Engineer: The target is the bacterial co-chaperonin GroES: MMADKLNVTPLHDRVIVKPAPAEEKTSSGLIIPDTAKEKPQRGTVVAAGPGKKDEPVTVKEGDTVLYGKYAGTEIQIDGNDYLIMRESDILAIV

The starting antibody Fv, numbered sequentially along each chain, is: VH: QVQLQQPGTELVNPGASLKMSCKTSGYTSIRSEIHWVKQTPGQGLEWIGAIDLKSGDISYSQKFKGKATLTTDTSSSTAYMQLSSLTSEDSAVYYCARPQSADQTYWGQGTSVTVSS VL: QIVLTQSPSSLAVSVGEKVTLSCKSSQSLFDSLEQKNYLAWYQQKSGRSPKLLLHWASERASGVPDRFTGSGSGTDFTLTISSVKAEDLAVYYCQQFYDDLWTFGGGTKLEIK

Computed backbone of the complex, before any changes:
């Protein structure tokens, strides 16, 4: 079995997301003036915590998710940039 | 640690243009927007616009369209704002700011611009 | 298009008093998809850059003392300082980014008697 894996396991309901490349997010020349609402961002779940006893995390590695522009905290792992966030910061699986 | 470096003071003549810089630390991050804010002495904060250091995407406040021009030099991690046709009403402190997360926005120390006669 | 109206424009209080500052938006800042209000509060001391106090209307930024609390949703927001200290002398701004641009309120100047 060969699986690419991140050598970090999030705790509880934390999820690590790799943001989609900038060119996939750009559809026009303007980012901010989208009707006073921030456009959701897209990314791939690269690691997910186990959740809590009665509240397991439902997103899983490989899922493509939408999240808010300011969701999560930037972390760097092995020279690569990721976001770590709570599952509740994820708006949808797409 | 992220820092935003701005020149401290600029004294300029009416009618001239001024291009000021906002140099970020050399760390490339997921959130790379630089926002510009005007503050006149004793007055409130006014948003001018924003530019994304990676994509070059730009947005402007309606009030500052035609007055301000935002550009970037990605190789040096520097954002620029040019103010055109300067008048005494342009005398202000100009900040750049970099939102990193909901919890954290970094601000430059501000460039104090004085338009003299 | 979004206008933020802060009140009062200034006030003076004694150390230890409770302070309540108002910020009213001409349009709702609540995003039902994210379940968050796009409202921040800033503190600016004379000669200094603005400092983020609260984000998402009520969540304190790192290092901000718990005497600073935020409340409200939609169009009406409040910053409360439960027991004012001398170092709280500053101008306080609310800020939104739910519109297609950042908007700042006019500020409330807090003075210590």
């Amino acid at each position: 079995m060969m699986a690419d894996k991140l050598n970090v396991t999030p705790l509880h309901d934390r999820v690590i997301v790799k943001p989609a490349p900038a060119e996939e997010k750009t559809s026009s020349g303007l980012i901010i003036p989208d009707t006073a609402k921030e456009k959701p961002q897209r990314g791939t779940v690269v690691a997910a915590g186990p959740g809590k006893k009665d509240e397991p995390v439902t997103v899983k590695e490989g899922d493509t998710v939408l999240y808010g522009k300011y969701a999560g905290t930037e972390i760097q792992i092995d020279g690569n940039d990721y976001l770590i966030m709570r599952e509740s910061d994820i708006l949808a699986i797409v | 640690q992220v820092q935003l470096q701005q020149p401290g003071t600029e004294l300029v003549n009416p009618g001239a243009s001024l291009k000021m810089s906002c140099k970020t630390s050399g760390y490339t991050s997921i959130r790379s927007e630089i926002h510009w804010v005007k503050q006149t002495p004793g007055q409130g904060l006014e948003w001018i616009g924003a530019i994304d250091l990676k994509s070059g995407d730009i947005s402007y406040s309606q009030k500052f369209k035609g007055k301000a021009t935002l550009t970037t030099d990605t190789s040096s991690s520097t954002a620029y704002m040019q103010l055109s046709s300067l008048t005494s009403e342009d005398s202000a402190v100009y900040y750049c700011a970099r939102p990193q997360s909901a919890d954290q926005t970094y601000w430059g120390q501000g460039t104090s611009v004085t338009v003299s006669s | 298009q979004i206008v933020l109206t802060q009140s009062p424009s200034s006030l003076a209080v004694s150390v230890g008093e409770k302070v309540t500052l108002s910020c009213k938006s001409s349009q709702s800042l609540f995003d039902s998809l994210e379940q968050k209000n796009y409202l921040a509060w800033y503190q600016q001391k004379s000669g200094r850059s603005p400092k983020l106090l609260l984000h998402w209307a009520s969540e304190r930024a790192s290092g901000v003392p718990d005497r600073f609390t935020g409340s409200g949703s939609g169009t009406d927001f409040t910053l409360t300082i439960s027991s004012v200290k001398a170092e709280d002398l500053a101008v306080y701004y609310c800020q939104q980014f739910y519109d297609d641009l950042w908007t700042f309120g006019g500020g409330t100047k807090l003075e210590i008697k």

Analyst: Every structure and binding change here is a computational prediction, not an observation.

Engineer: Does the variant with light-chain D to L at position 31 and K to R at position 36 outperform the starting design?

Analyst: No, they are predicted to bind alike, so the start remains the incumbent. In CDR-L1, position 31 trades target K37 for E38, and R36 grazes target D89. The pose shifts without evident benefit.

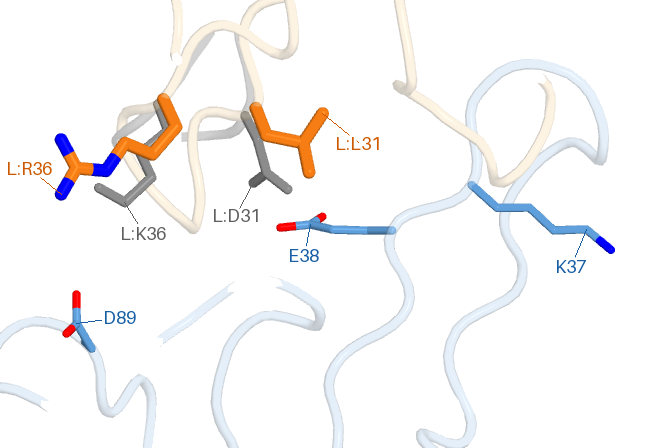
Light-chain D to L at position 31 and K to R at position 36 (old gray, new orange), with target K37, E38 and D89 (blue). The close-ups each come from a single predicted structure, whose polar contacts are dashed; only those that persist from model to model count as bonds in the text.

Engineer: Will heavy-chain I to L at position 30, with light-chain D to T at position 31 and L to I at position 101, bind worse?

Analyst: Yes, far worse in the prediction. In CDR-H1, I30 nestles against target P19, E74, D81, Y82 and L83. The variant cannot be placed reliably, so contacts cannot identify the responsible substitution.

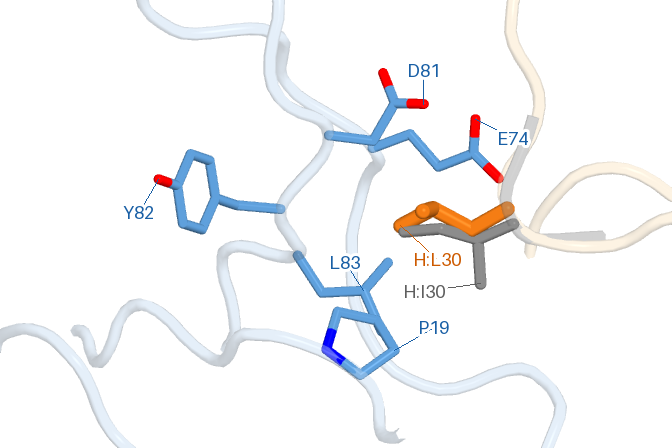
Heavy-chain I to L at position 30, with target P19, E74, D81, Y82 and L83.

Engineer: With light-chain D to N at position 31, L to F at position 33 and Y to V at position 98, is binding tightened or loosened?

Analyst: Seemingly neither, as modelled. F33 reaches beyond target L91 to L30, P40 and L66, but N31 only skims the target and V98, in CDR-L3, loses target A36. Gains and losses may cancel.

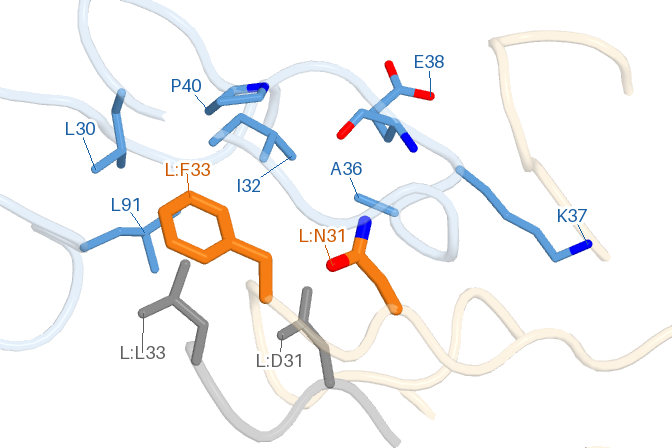
Light-chain L to F at position 33 and D to N at position 31, with target L30, K37, P40 and L91.

Engineer: Does light-chain L to F at position 101 weaken the interaction?

Analyst: No, predicted binding is essentially unaffected. This CDR-L3 leucine only brushes target I32, and phenylalanine finds no lasting contact, so little seems at stake.

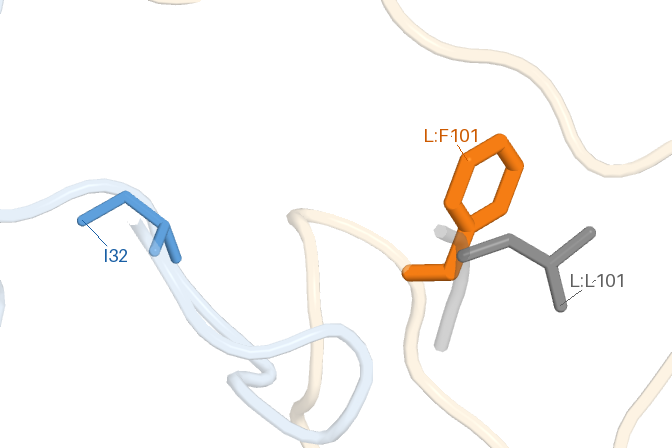
Light-chain L to F at position 101, with target I32.

Engineer: Do heavy-chain Y to F at position 27 and light-chain D to T at position 100 strengthen the hold?

Analyst: Yes, predicted binding strengthens, making this the incumbent. Neither CDR-H1 ring steadily engages the target, while T100 in CDR-L3 now grazes target E38. Heavy-chain T28 and R31 gain packing against target D81 and L83 respectively, and light-chain Y38 loses target E38. Removing a negative charge near that glutamate may help, though neither substitution is isolated.

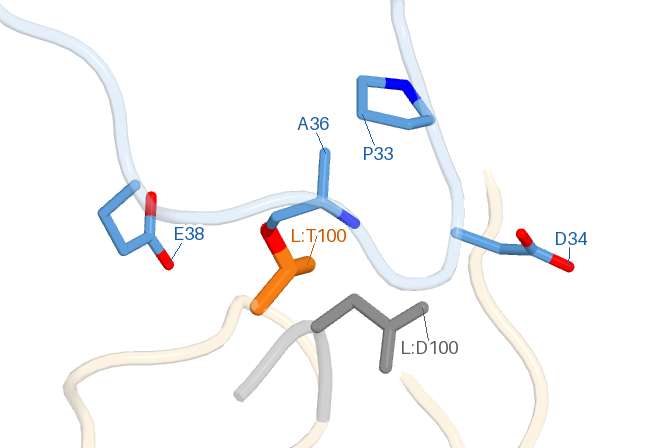
Light-chain D to T at position 100, the old binder overlaid on the new pose, with target D34, A36 and E38.

Engineer: How does heavy-chain R to Q at position 31 look, with light-chain L to W at position 33 and T to I at position 100?

Analyst: Poor; computed binding deteriorates. In CDR-H1, R31 hydrogen-bonds to the backbone of target K69, A71 and G72, whereas glutamine keeps only its own backbone bond to target E74. That loss plausibly outweighs W33 packing against target P40 and L91, and I100's backbone bonding to target E38.

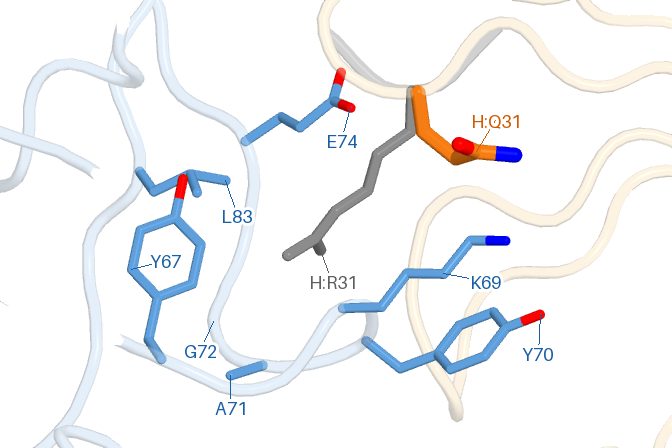
Heavy-chain R to Q at position 31, with target K69, A71, G72 and E74.

Engineer: Does heavy-chain I to R at position 30, plus S to R at position 59, outperform the incumbent?

Analyst: No, it is predicted to underperform. R30 gives up most of isoleucine's packing and lies near target K18. In CDR-H2, R59 gains target I32 but approaches target K69. Lost packing and charge repulsion could both contribute.

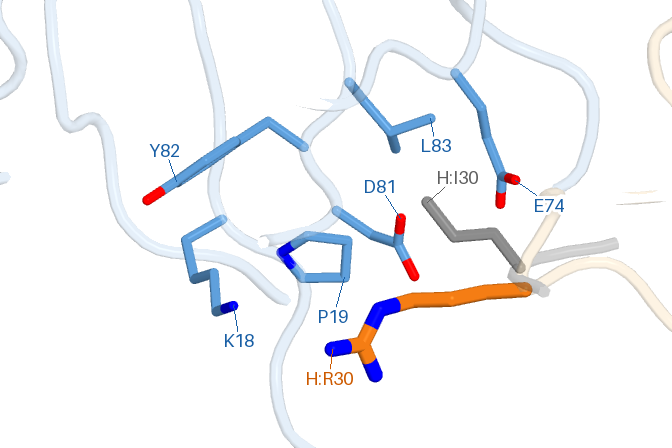
Heavy-chain I to R at position 30, with target K18, P19, E74 and D81.

Engineer: Will heavy-chain R to F at position 31, plus S to G at position 59, bind worse?

Analyst: Yes, worse by prediction. F31 rests against target K69, but its ring cannot donate arginine's hydrogen bonds. Position 59 goes from no stable contact to skimming target I32, so losing arginine again seems the likelier cause.

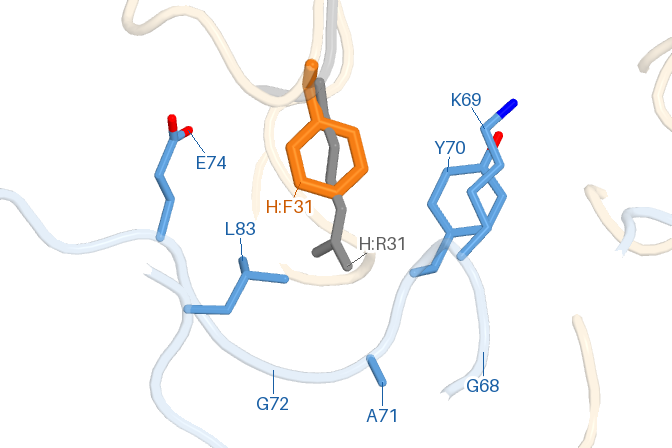
Heavy-chain R to F at position 31, with target K69, Y70, A71 and G72.

Engineer: With light-chain D to N at position 99, is binding tightened or loosened?

Analyst: Tightened, by the look of the prediction, and this becomes the incumbent. The CDR-L3 aspartate hardly engages, whereas asparagine hydrogen-bonds to the backbone of target D34 and A36 and packs against E38. An amide can donate to backbone carbonyls where a carboxylate cannot, which probably explains the gain.

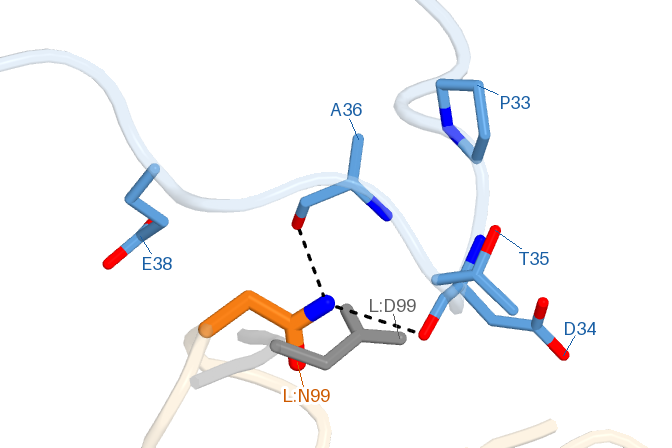
Light-chain D to N at position 99, the old binder overlaid on the new pose, with target D34, A36 and E38.

Engineer: Do heavy-chain S to F at position 101 and light-chain L to F at position 33 weaken the interaction?

Analyst: Yes, the modelled interaction weakens. In CDR-H3, F101 leans on target Y70, which serine only brushes, but heavy-chain P99 loses that tyrosine. Light-chain position 33 swaps target L91 for I32. Either substitution could be responsible.

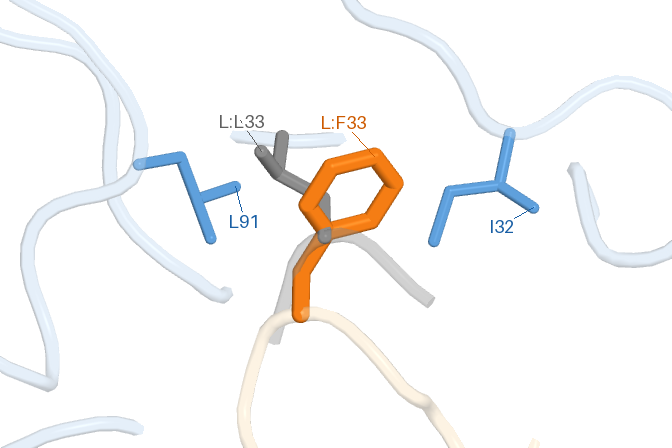
Light-chain L to F at position 33, with target I32 and L91.

Engineer: Does heavy-chain I to F at position 30, with light-chain Y to F at position 38 and Y to N at position 98, strengthen the hold?

Analyst: No, predicted binding gets much weaker. Heavy-chain F30 loses target Y82 and the backbone bond to target E74. Light-chain F38, in CDR-L1, loses a hydrogen bond to target K37, and N98 gives up target T35 and A36. The damage may be shared.

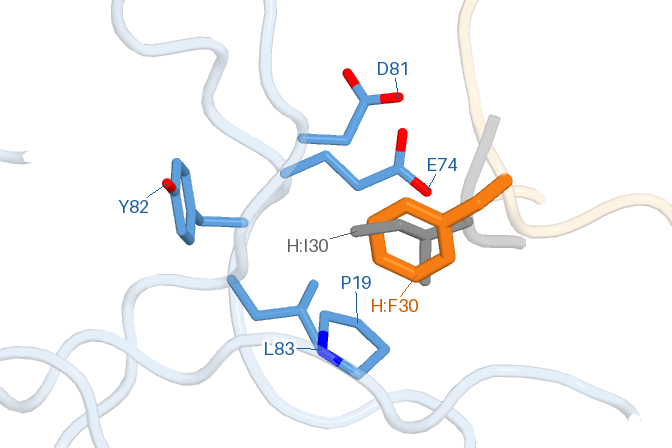
Heavy-chain I to F at position 30, with target P19, E74, Y82 and L83.

Engineer: How do heavy-chain T to G at position 28 and light-chain Y to F at position 38 look?

Analyst: Promising: computed binding improves, and both join the incumbent. Contacts explain this poorly, since G28 in CDR-H1 loses a hydrogen bond to target E74, and F38 loses one to target K37 while still packing there. Glycine's flexibility may enable the new backbone bond from heavy-chain S29 to target E74, but the credit cannot be divided.

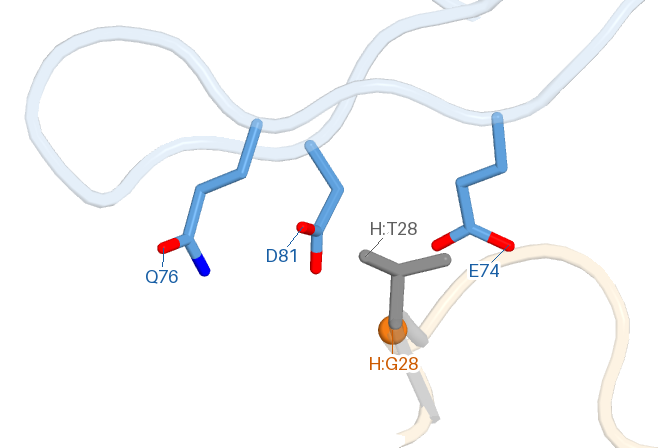
Heavy-chain T to G at position 28, with target E74, Q76 and D81.

Engineer: Does light-chain L to F at position 101 outperform this incumbent?

Analyst: No, they are expected to perform alike, so leucine stays. Either side chain lies against target D34, and the ring adds no partner, while light-chain N99 loses its packing with target E38.

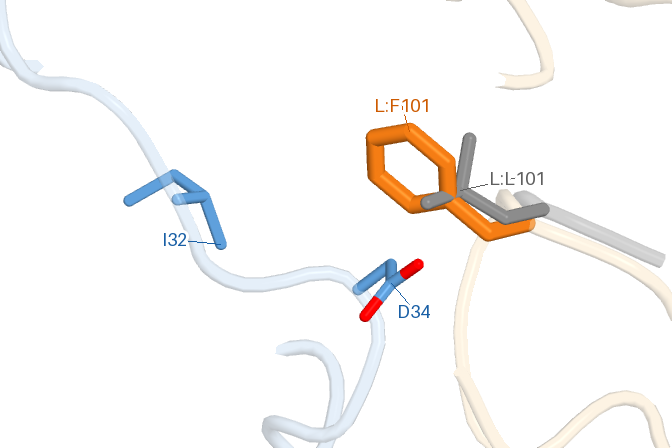
Light-chain L to F at position 101, with target I32 and D34.

Engineer: Will light-chain E to W at position 34, plus F to S at position 38, bind worse?

Analyst: Yes, worse as modelled. These CDR-L1 residues hold target K37, E34 by a salt bridge and F38 by packing, and both contacts disappear. Tryptophan spreads across target E38, P40, Y67, G68 and L91, but the pose shifts and light-chain contacts with target D34 and T35 are lost. The broader packing apparently cannot compensate.

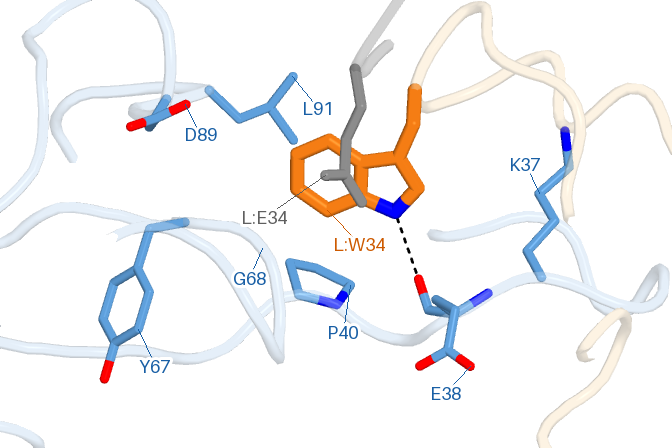
Light-chain E to W at position 34, with target K37, E38, P40 and L91.

Engineer: With heavy-chain A to V at position 102, plus light-chain F to H at position 97 and L to F at position 101, is binding tightened or loosened?

Analyst: Tightened, according to the prediction, so all three enter the incumbent. In CDR-H3, V102 turns a glancing contact with target Y70 into packing and a backbone-to-backbone hydrogen bond, while H97 in CDR-L3 releases that tyrosine. Heavy-chain R31 and E33 also gain bonds to it. Light-chain F101 still meets target D34 and is neutral alone, suggesting the gain involves the rearrangement around target Y70.

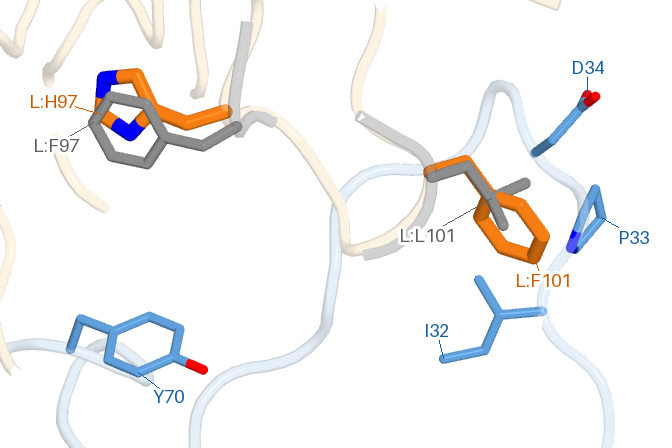
Light-chain L to F at position 101 and F to H at position 97, with target D34 and Y70.

Engineer: Does heavy-chain I to V at position 30 weaken the interaction?

Analyst: No, the computed interaction is essentially unaffected, and isoleucine stays. Valine loses target Y82 but keeps P19, E74, D81 and L83, perhaps because it shares isoleucine's branching next to the backbone.

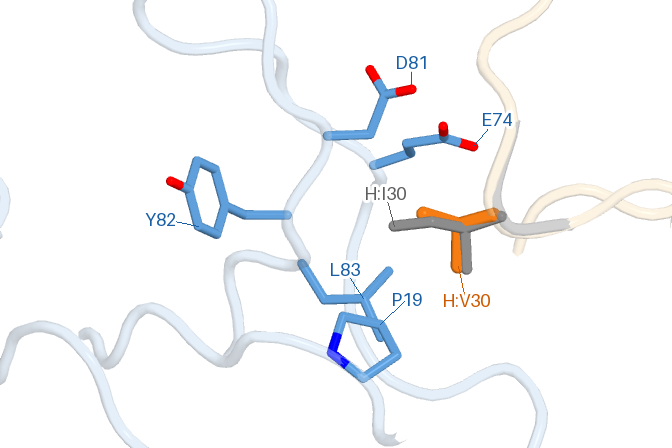
Heavy-chain I to V at position 30, with target P19, E74, D81, Y82 and L83.

Engineer: Does heavy-chain S to F at position 101, by itself, strengthen the hold?

Analyst: No, predicted binding gets weaker. Serine lightly touches target Y70 and G72, whereas phenylalanine presses against G72 and T73. The contacts do not explain the decline, though bulk may be awkward here.

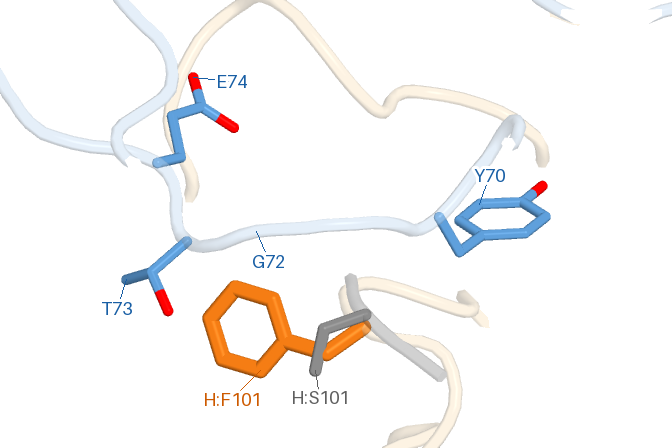
Heavy-chain S to F at position 101, with target Y70, G72 and T73.

Engineer: How does light-chain Y to F at position 98 look?

Analyst: Unremarkable, with predicted binding unchanged, so tyrosine stays. Both residues pack against target A36 and K37 and bond backbone-to-backbone with target E38, suggesting the hydroxyl is dispensable.

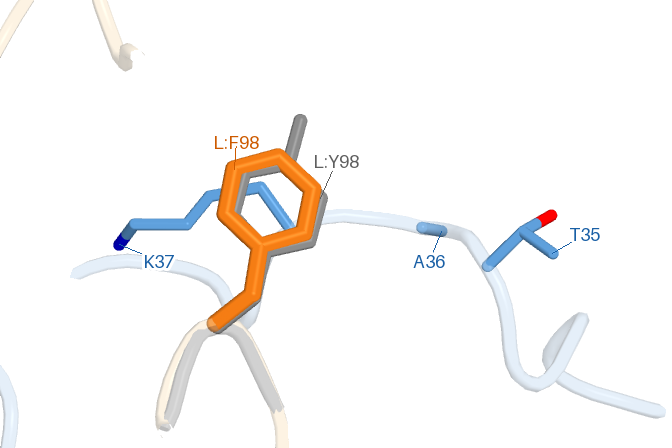
Light-chain Y to F at position 98, with target T35, A36 and K37.

Engineer: Which design comes out best?

Analyst: The incumbent carrying heavy-chain F27, G28 and V102 with light-chain F38, H97, N99, T100 and F101. It has a confidently modelled interface and is predicted to bind far better than the start: VH: QVQLQQPGTELVNPGASLKMSCKTSGFGSIRSEIHWVKQTPGQGLEWIGAIDLKSGDISYSQKFKGKATLTTDTSSSTAYMQLSSLTSEDSAVYYCARPQSVDQTYWGQGTSVTVSS VL: QIVLTQSPSSLAVSVGEKVTLSCKSSQSLFDSLEQKNFLAWYQQKSGRSPKLLLHWASERASGVPDRFTGSGSGTDFTLTISSVKAEDLAVYYCQQHYNTFWTFGGGTKLEIK

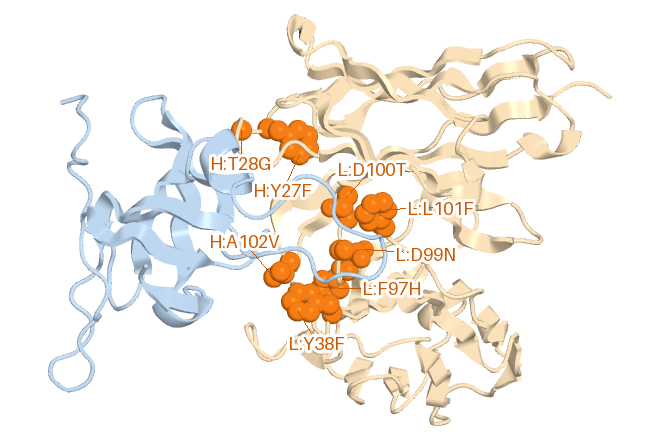
The whole final complex, target pale blue and binder pale orange, with side chains that differ from the start as orange spheres.

Engineer: What does this target want from a binder?

Analyst: On the heavy chain, the predictions favor isoleucine or valine at position 30, against target P19 and L83, and arginine at 31, bonding to the target backbone around A71. The best design also pairs heavy-chain E33 with target K69 and sets heavy-chain V102 against target Y70.

On the light chain, they favor asparagine at 99 for the backbone of target D34 and A36, and apparently E34 with a ring at 38 to hold target K37. Tyrosine and phenylalanine serve equally at light-chain 98. Apart from N99, the retained substitutions are supported only in combination.

They disfavor phenylalanine at heavy-chain 101 and, judging from combined substitutions, replacing heavy-chain R31, putting leucine, phenylalanine or arginine at heavy-chain 30, or placing positive charges beside target lysines.